How can a small protein grip a surface where greasy side chains lie interspersed with charges and exposed backbone? This site on TonB, an energy transducer from Prevotella, poses that problem across helix, strand and loop for an 84-residue minibinder. All structures and binding effects here are predicted, not measured.

Target: MEEKASFPGGSDACLKYIADNLRYPDNCINGVLTGLVIVSFTVNEDGNLSDIKVERTLDHMLDEEVIRVVKSMPKWKPAKLNGKAVKSKYTIPVNFRVSELDK

Starting binder: DENEFDMQDYTIEELELVSEMKKKFEDELGIKFPNQVIAFIVAAKLFKKIKKIYGFETIEDFRKFIKEKEKELAKEFLEMLKKQ

Co-folded model of the target and the binder:
Amino acid sequence: MEEKASFPGGSDACLKYIADNLRYPDNCINGVLTGLVIVSFTVNEDGNLSDIKVERTLDHMLDEEVIRVVKSMPKWKPAKLNGKAVKSKYTIPVNFRVSELDK
Amino acid sequence: DENEFDMQDYTIEELELVSEMKKKFEDELGIKFPNQVIAFIVAAKLFKKIKKIYGFETIEDFRKFIKEKEKELAKEFLEMLKKQ
Repeated sequence: MEEKASFPGGSDACLKYIADNLRYPDNCINGVLTGLVIVSFTVNEDGNLSDIKVERTLDHMLDEEVIRVVKSMPKWKPAKLNGKAVKSKYTIPVNFRVSELDK
Repeated sequence: DENEFDMQDYTIEELELVSEMKKKFEDELGIKFPNQVIAFIVAAKLFKKIKKIYGFETIEDFRKFIKEKEKELAKEFLEMLKKQ
């Protein structure tokens, strides 16, 4: 693959977008929740996302929120092979540290 | 440059370890950092730096190293965060 798919502005911008748009559930759970949600999806040739899947679950409510934010993203720059846009799989880690006091 | 964060440079298992490492450092320091995205990125950069220097063969070897050097690494993590 000659060029990898990318979020406009790169990986740092992608994680910042998620952080800026993520809504923490008011009643996020039975106390402190720390860990990683890992989501994957297909970046299509036109930059739209499909096949959004949670590869590493942490909490159902957080998993669904991550999916919602991924669905809200602007178009990505697709991967390229031999100068031509191609479908590719992309994986994003979303780190959570939610404490009971933050509720 | 080689210190640029790119999440594609990491395996899923490595990203899980970065998350664990960040939590251990926050607990050691007695602090929960307000910008969890930046904290995660800095932890990932520190992980990559350590991996390059020590060349661990397995994730378990890296976990043992982090546990052994937790205080020293947590201090380095904090200093890196202050430069953000």

Edits always name binder residues. Each variant is built on, and compared with, the best design so far, the incumbent.

The first variant combines Met7Leu and Lys32Ala, both in loops. Met7 lies against target Ser11, Cys14, Leu15, Tyr90, Ile92 and Pro93; Lys32 bonds to target Asp102 and the Arg97 backbone. Does the variant retain less affinity than the start?

Prediction: No, it holds more, and becomes the incumbent. Leu7 gives up target Cys14 and Ile92 but adds a backbone hydrogen bond to Ser11. Ala32 only grazes target Arg97, while binder Asp9 gains a salt bridge to target Lys4. Neither edit can be credited separately.

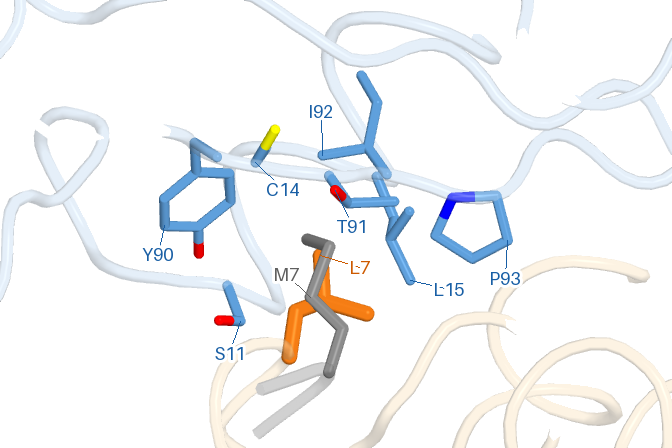
Met7Leu, old side chain gray and new orange, with target residues including Ser11, Leu15, Tyr90 and Pro93 in blue. These views use one predicted model apiece and draw its polar contacts as dashes; the text goes by what most predictions agree on, which may be fewer bonds.

Asp9 pairs with target Lys4, and binder Leu15, in the first helix, rests on target Pro93. Is binding impaired by Asp9Tyr with Leu15Lys?

Prediction: Yes, severely. No reliable bound arrangement emerges. Losing a salt bridge and putting charge on a nonpolar patch are both plausible causes.

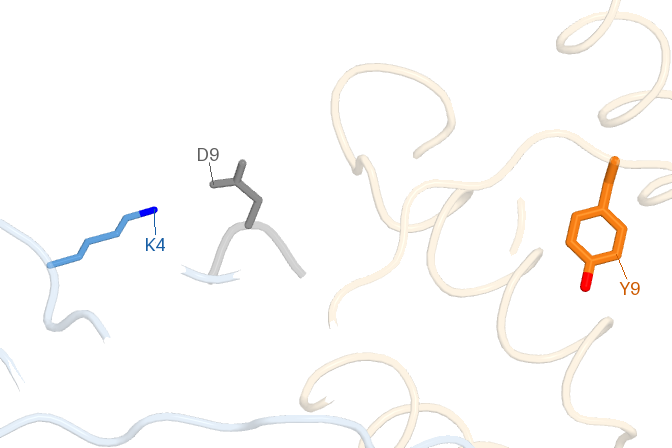
Asp9Tyr, laid onto the earlier design's pose, beside target Lys4.

Lys23, in the first helix, sits near the like-charged target Arg97. Does Lys23Tyr tend to improve or spoil binding?

Prediction: It improves it, and is kept. Tyr23 packs against target Thr34 and Gly35 and hydrogen-bonds to Asn95 and the backbones of Gly35 and Phe96. It probably replaces repulsion with a useful fit.

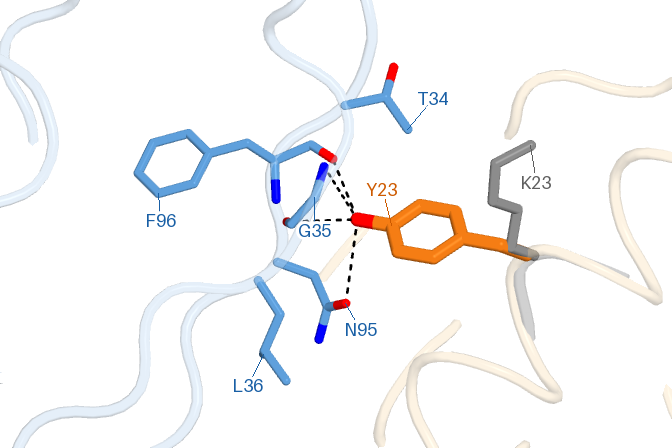
Lys23Tyr with target Thr34, Gly35, Asn95 and Phe96.

Leu7 touches target Ser11, Leu15, Tyr90 and Pro93, and Tyr23 holds the target loop around Gly35. Say whether Leu7Met with Tyr23Ile hurts or helps.

Prediction: It hurts badly. Met7 recovers target Cys14 and Ile92, but Ile23 keeps only Thr34. The missing ring and hydroxyl may explain the loss, though methionine could contribute.

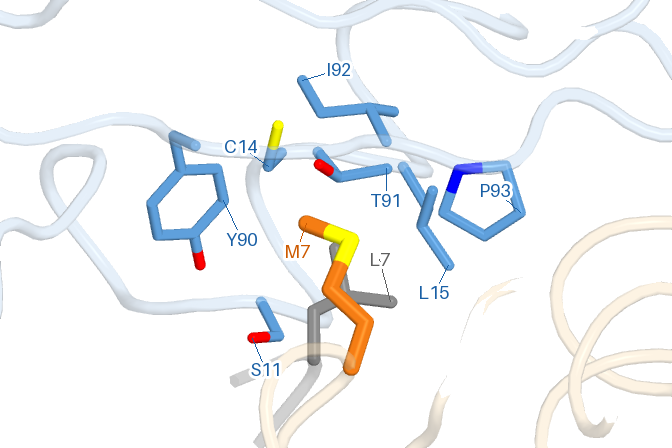
Leu7Met with target Cys14, Tyr90, Ile92 and Pro93.

In the first helix, Glu16 touches target Leu36 and Ile38 and pairs with Arg56; Ser19 touches target Leu36 and hydrogen-bonds to Asn95. Does Glu16Gly with Ser19Lys strengthen the hold?

Prediction: No, it gets far weaker, with no dependable placement on the target. Glycine may loosen the helix, and lysine may not fit where serine does.

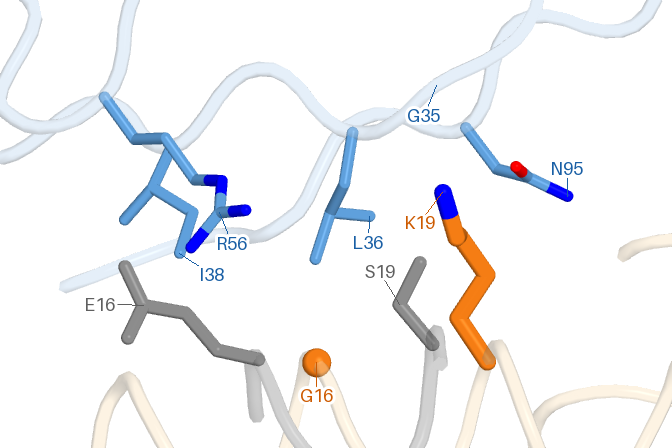
Ser19Lys and Glu16Gly with target Leu36, Arg56 and Asn95.

In the binder's opening loop, Phe5 covers target Ser11, Asp12 and Leu15, and Asp6 pairs with target Lys4. Does the Phe5Leu, Asp6Glu variant retain less affinity?

Prediction: Yes, less. Leu5 reaches only target Ser11, and Glu6 touches Lys4 without a salt bridge. Both reduced coverage and misplaced charge could matter.

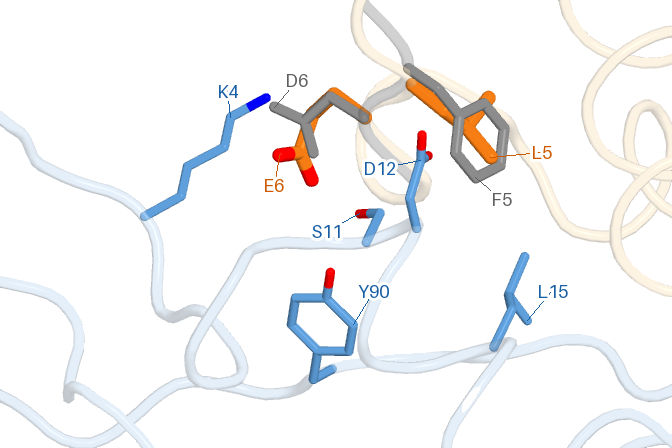
Phe5Leu and Asp6Glu with target Lys4, Ser11, Asp12 and Leu15.

Along the first helix, binder Leu15 meets target Pro93, and Lys22 leans on target Asn95. Is binding impaired by Leu15Phe with Lys22Asn?

Prediction: Not at all; it is enhanced, and both edits carry forward. Phe15 stays on target Pro93, and Asn22 hydrogen-bonds to Asn95. Binder Gln36 also gains a bond to the target's Arg97 backbone. Aromatic rings pack well on proline, but either edit could supply the benefit.

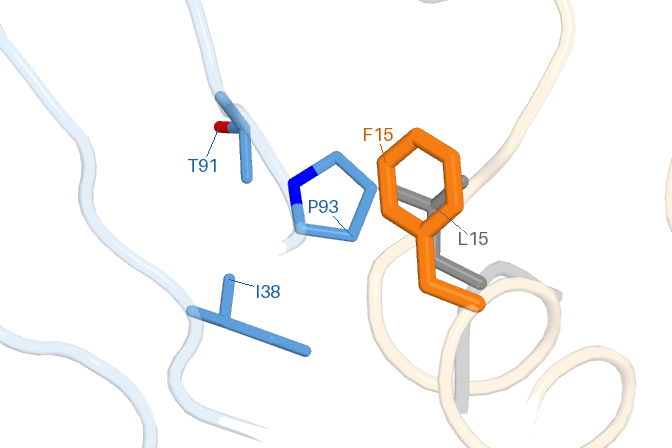
Leu15Phe with target Ile38, Thr91 and Pro93.

Glu16 pairs with target Arg56, while Phe40, in the second helix, lies on target Pro93 and Asn95. Does Glu16Arg with Phe40Leu improve or spoil binding?

Prediction: It spoils it greatly. Arg16 faces target Arg56, presumably repelling it. Leu40 keeps the same partners but offers less surface, so may share the blame.

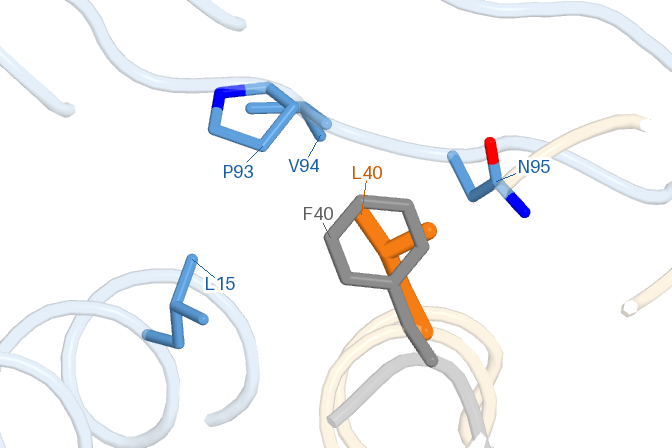
Phe40Leu with target Leu15, Pro93 and Asn95.

Ser19 hydrogen-bonds to target Asn95; Pro34, in a binder loop, has no lasting target contact. Say whether Ser19Leu with Pro34Trp hurts or helps.

Prediction: It hurts greatly. Leu19 touches target Gly35, Leu36 and Asn95, but the bonds from binder positions 19 and 22 to Asn95 vanish. Trp34 remains unengaged. Extra packing apparently cannot replace those bonds, although tryptophan might also disturb the loop.

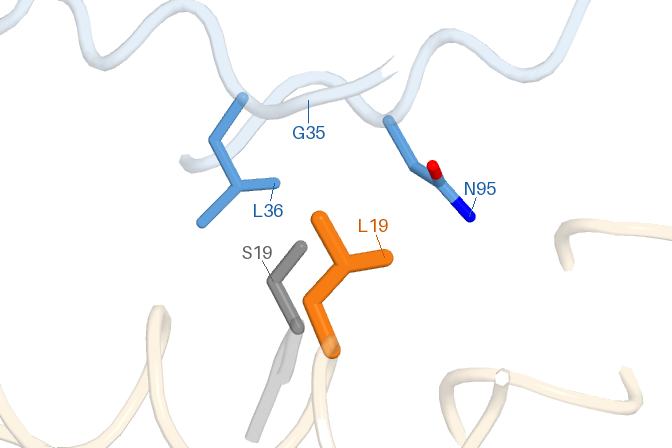
Ser19Leu with target Gly35, Leu36 and Asn95.

Gln8, in the opening loop, touches target Lys4 and Tyr90 and hydrogen-bonds to the Ala5 backbone; Ser19 bonds to target Asn95. Does Gln8Met with Ser19Gln strengthen the hold?

Prediction: No, it weakens sharply. Met8 keeps the packing without the bond, and Gln19 touches only target Leu36. Binder Asn22 again loses its bond to target Asn95. Polarity alone seems insufficient at 19; length probably matters too.

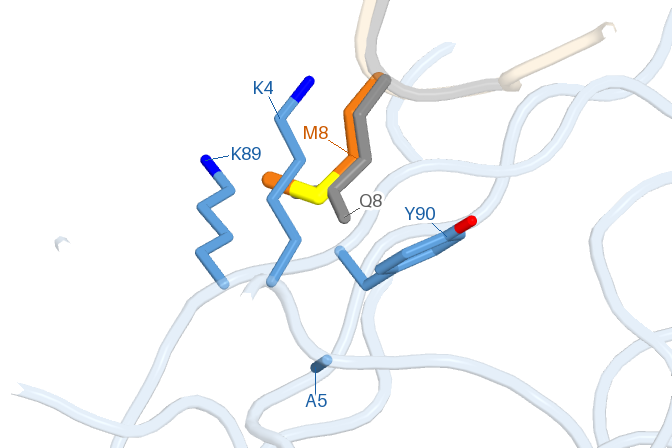
Gln8Met with target Lys4, Ala5 and Tyr90.

Gln8 bonds to target Ala5, and Ile41, in the second helix, rests on target Asp12 and Leu15. Does the Gln8Trp, Ile41His variant retain less affinity?

Prediction: Yes, much less. Trp8 keeps only target Tyr90. His41 hydrogen-bonds to target Asp12, but binder Phe5 loses its contacts, suggesting that the opening loop is displaced.

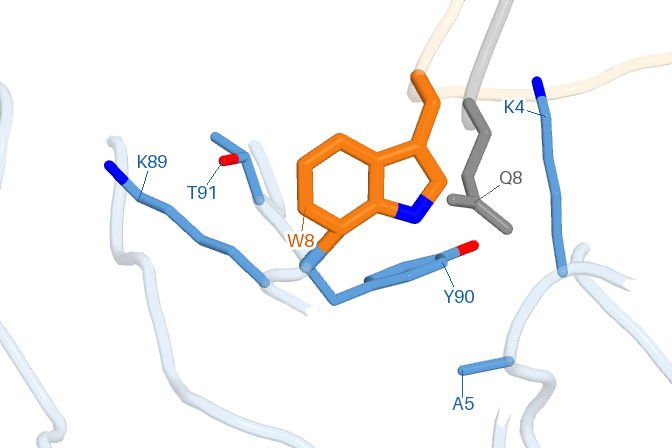
Gln8Trp with target Lys4, Ala5 and Tyr90.

Asp6 forms a salt bridge with target Lys4. Is binding impaired by Asp6Gln?

Prediction: Yes, impaired. Gln6 merely brushes target Ser11, and binder Gln8, Asn22 and Gln36 lose hydrogen bonds. Since glutamate also misses the bridge, aspartate's charge and short reach both appear useful.

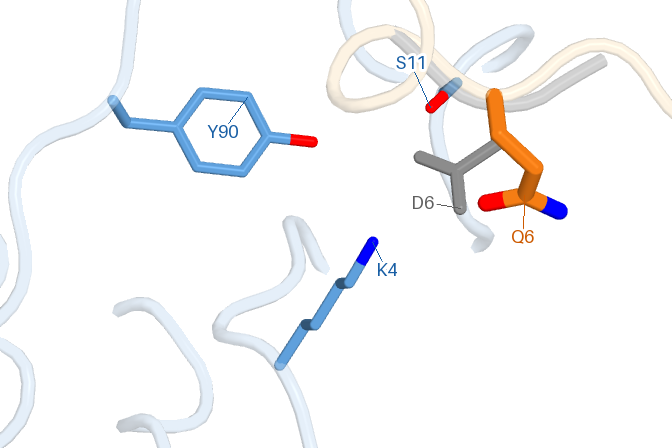
Asp6Gln with target Lys4, Ser11 and Tyr90.

Phe15 sits on target Pro93; Phe33, in a binder loop, makes no consistent target contact. Does Phe15Tyr with Phe33Met improve or spoil binding?

Prediction: It spoils it greatly. Tyr15 still meets target Pro93 and Met33 stays uninvolved, so their contacts do not explain the loss. An ill-placed hydroxyl or poorer packing within the binder is possible.

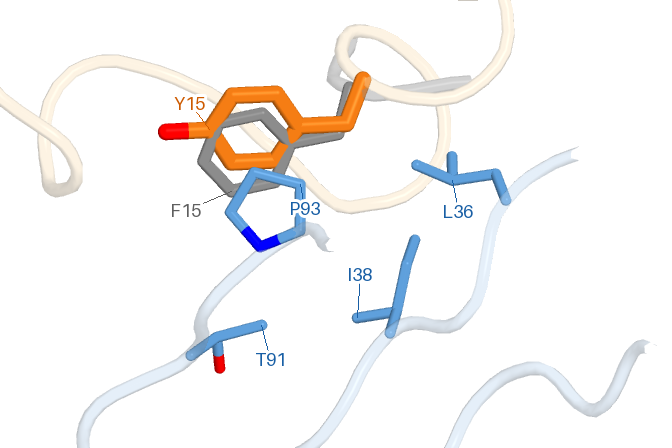
Phe15Tyr with target Leu36, Ile38, Thr91 and Pro93.

Glu16 touches target Leu36 and pairs with Arg56, while Pro34 has no steady partner. Say whether Glu16Ile with Pro34Tyr hurts or helps.

Prediction: Neither, and the incumbent stays. Ile16 packs on both target residues without the salt bridge, and Tyr34 makes no lasting contact. Nonpolar packing can apparently stand in for the charge pair.

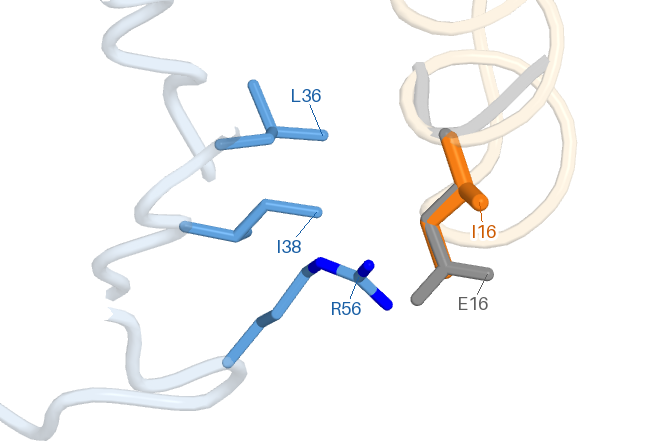
Glu16Ile with target Leu36, Ile38 and Arg56.

Ile12, in the first helix, touches target Ile38, Glu55 and Thr91; Phe40 covers target Pro93 and Asn95. Does Ile12Arg with Phe40Leu strengthen the hold?

Prediction: No, it gets much weaker. Arg12 keeps target Ile38 and bonds to the Glu55 backbone, but forms no salt bridge and leaves Thr91. Leu40 again keeps its partners. Lost nonpolar surface at either position may be responsible.

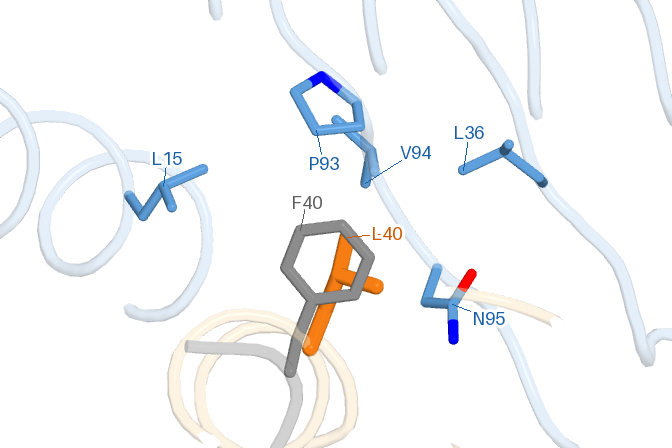
Phe40Leu with target Leu36, Pro93 and Asn95.

Phe40 presents a plain ring to target Pro93 and Asn95. Does the Phe40Tyr variant retain less affinity?

Prediction: Yes, less. Tyr40 adds contact with target Leu36, but binder Asn22 and Gln36 lose their hydrogen bonds. The hydroxyl may nudge the interface out of register.

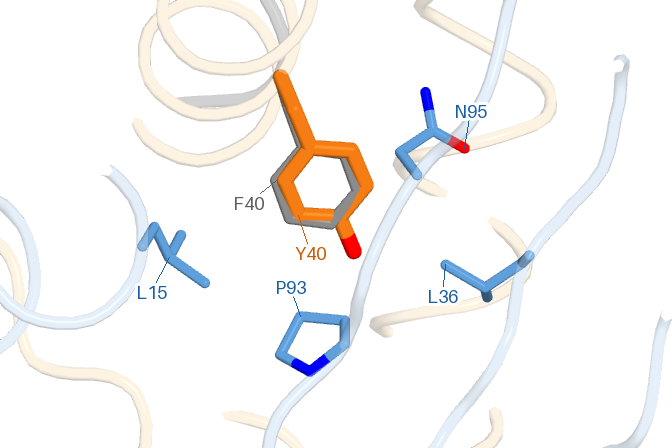
Phe40Tyr with target Leu36, Pro93 and Asn95.

The best design overall carries Met7Leu, Leu15Phe, Lys22Asn, Lys23Tyr and Lys32Ala. It is predicted to bind far better than the start, with a confidently modelled interface.

Final binder: DENEFDLQDYTIEEFELVSEMNYKFEDELGIAFPNQVIAFIVAAKLFKKIKKIYGFETIEDFRKFIKEKEKELAKEFLEMLKKQ

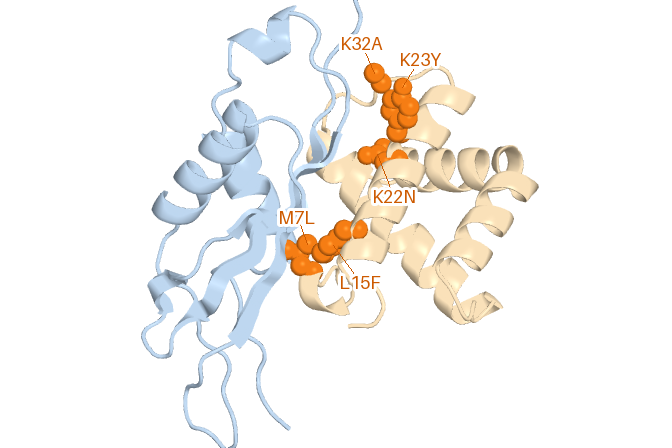
The final complex, target pale blue and binder pale orange, with side chains changed from the start as orange spheres.

What does this target want? The predictions favor a nonpolar center: binder Phe15 and Phe40 on target Pro93, Ile12 on target Ile38, and Phe5, Leu7, Val37 and Ile41 around target Leu15. At the edges they favor precise polar partners: binder Asp6 and Asp9 for target Lys4, Gln8 for the Ala5 backbone, Ser19 and Asn22 for Asn95, and Glu26 and Gln36 for Arg97. Tyrosine suits binder position 23, though the final model retains only its packing on target Thr34. Position 16 accepts glutamate or isoleucine.

The predictions disfavor positive charge near target Arg56 and Arg97, longer side chains at binder positions 6 and 19, and replacing either central phenylalanine, even with tyrosine. Only the edits at 6, 23 and 40 have been tried alone, so the other preferences are less certain.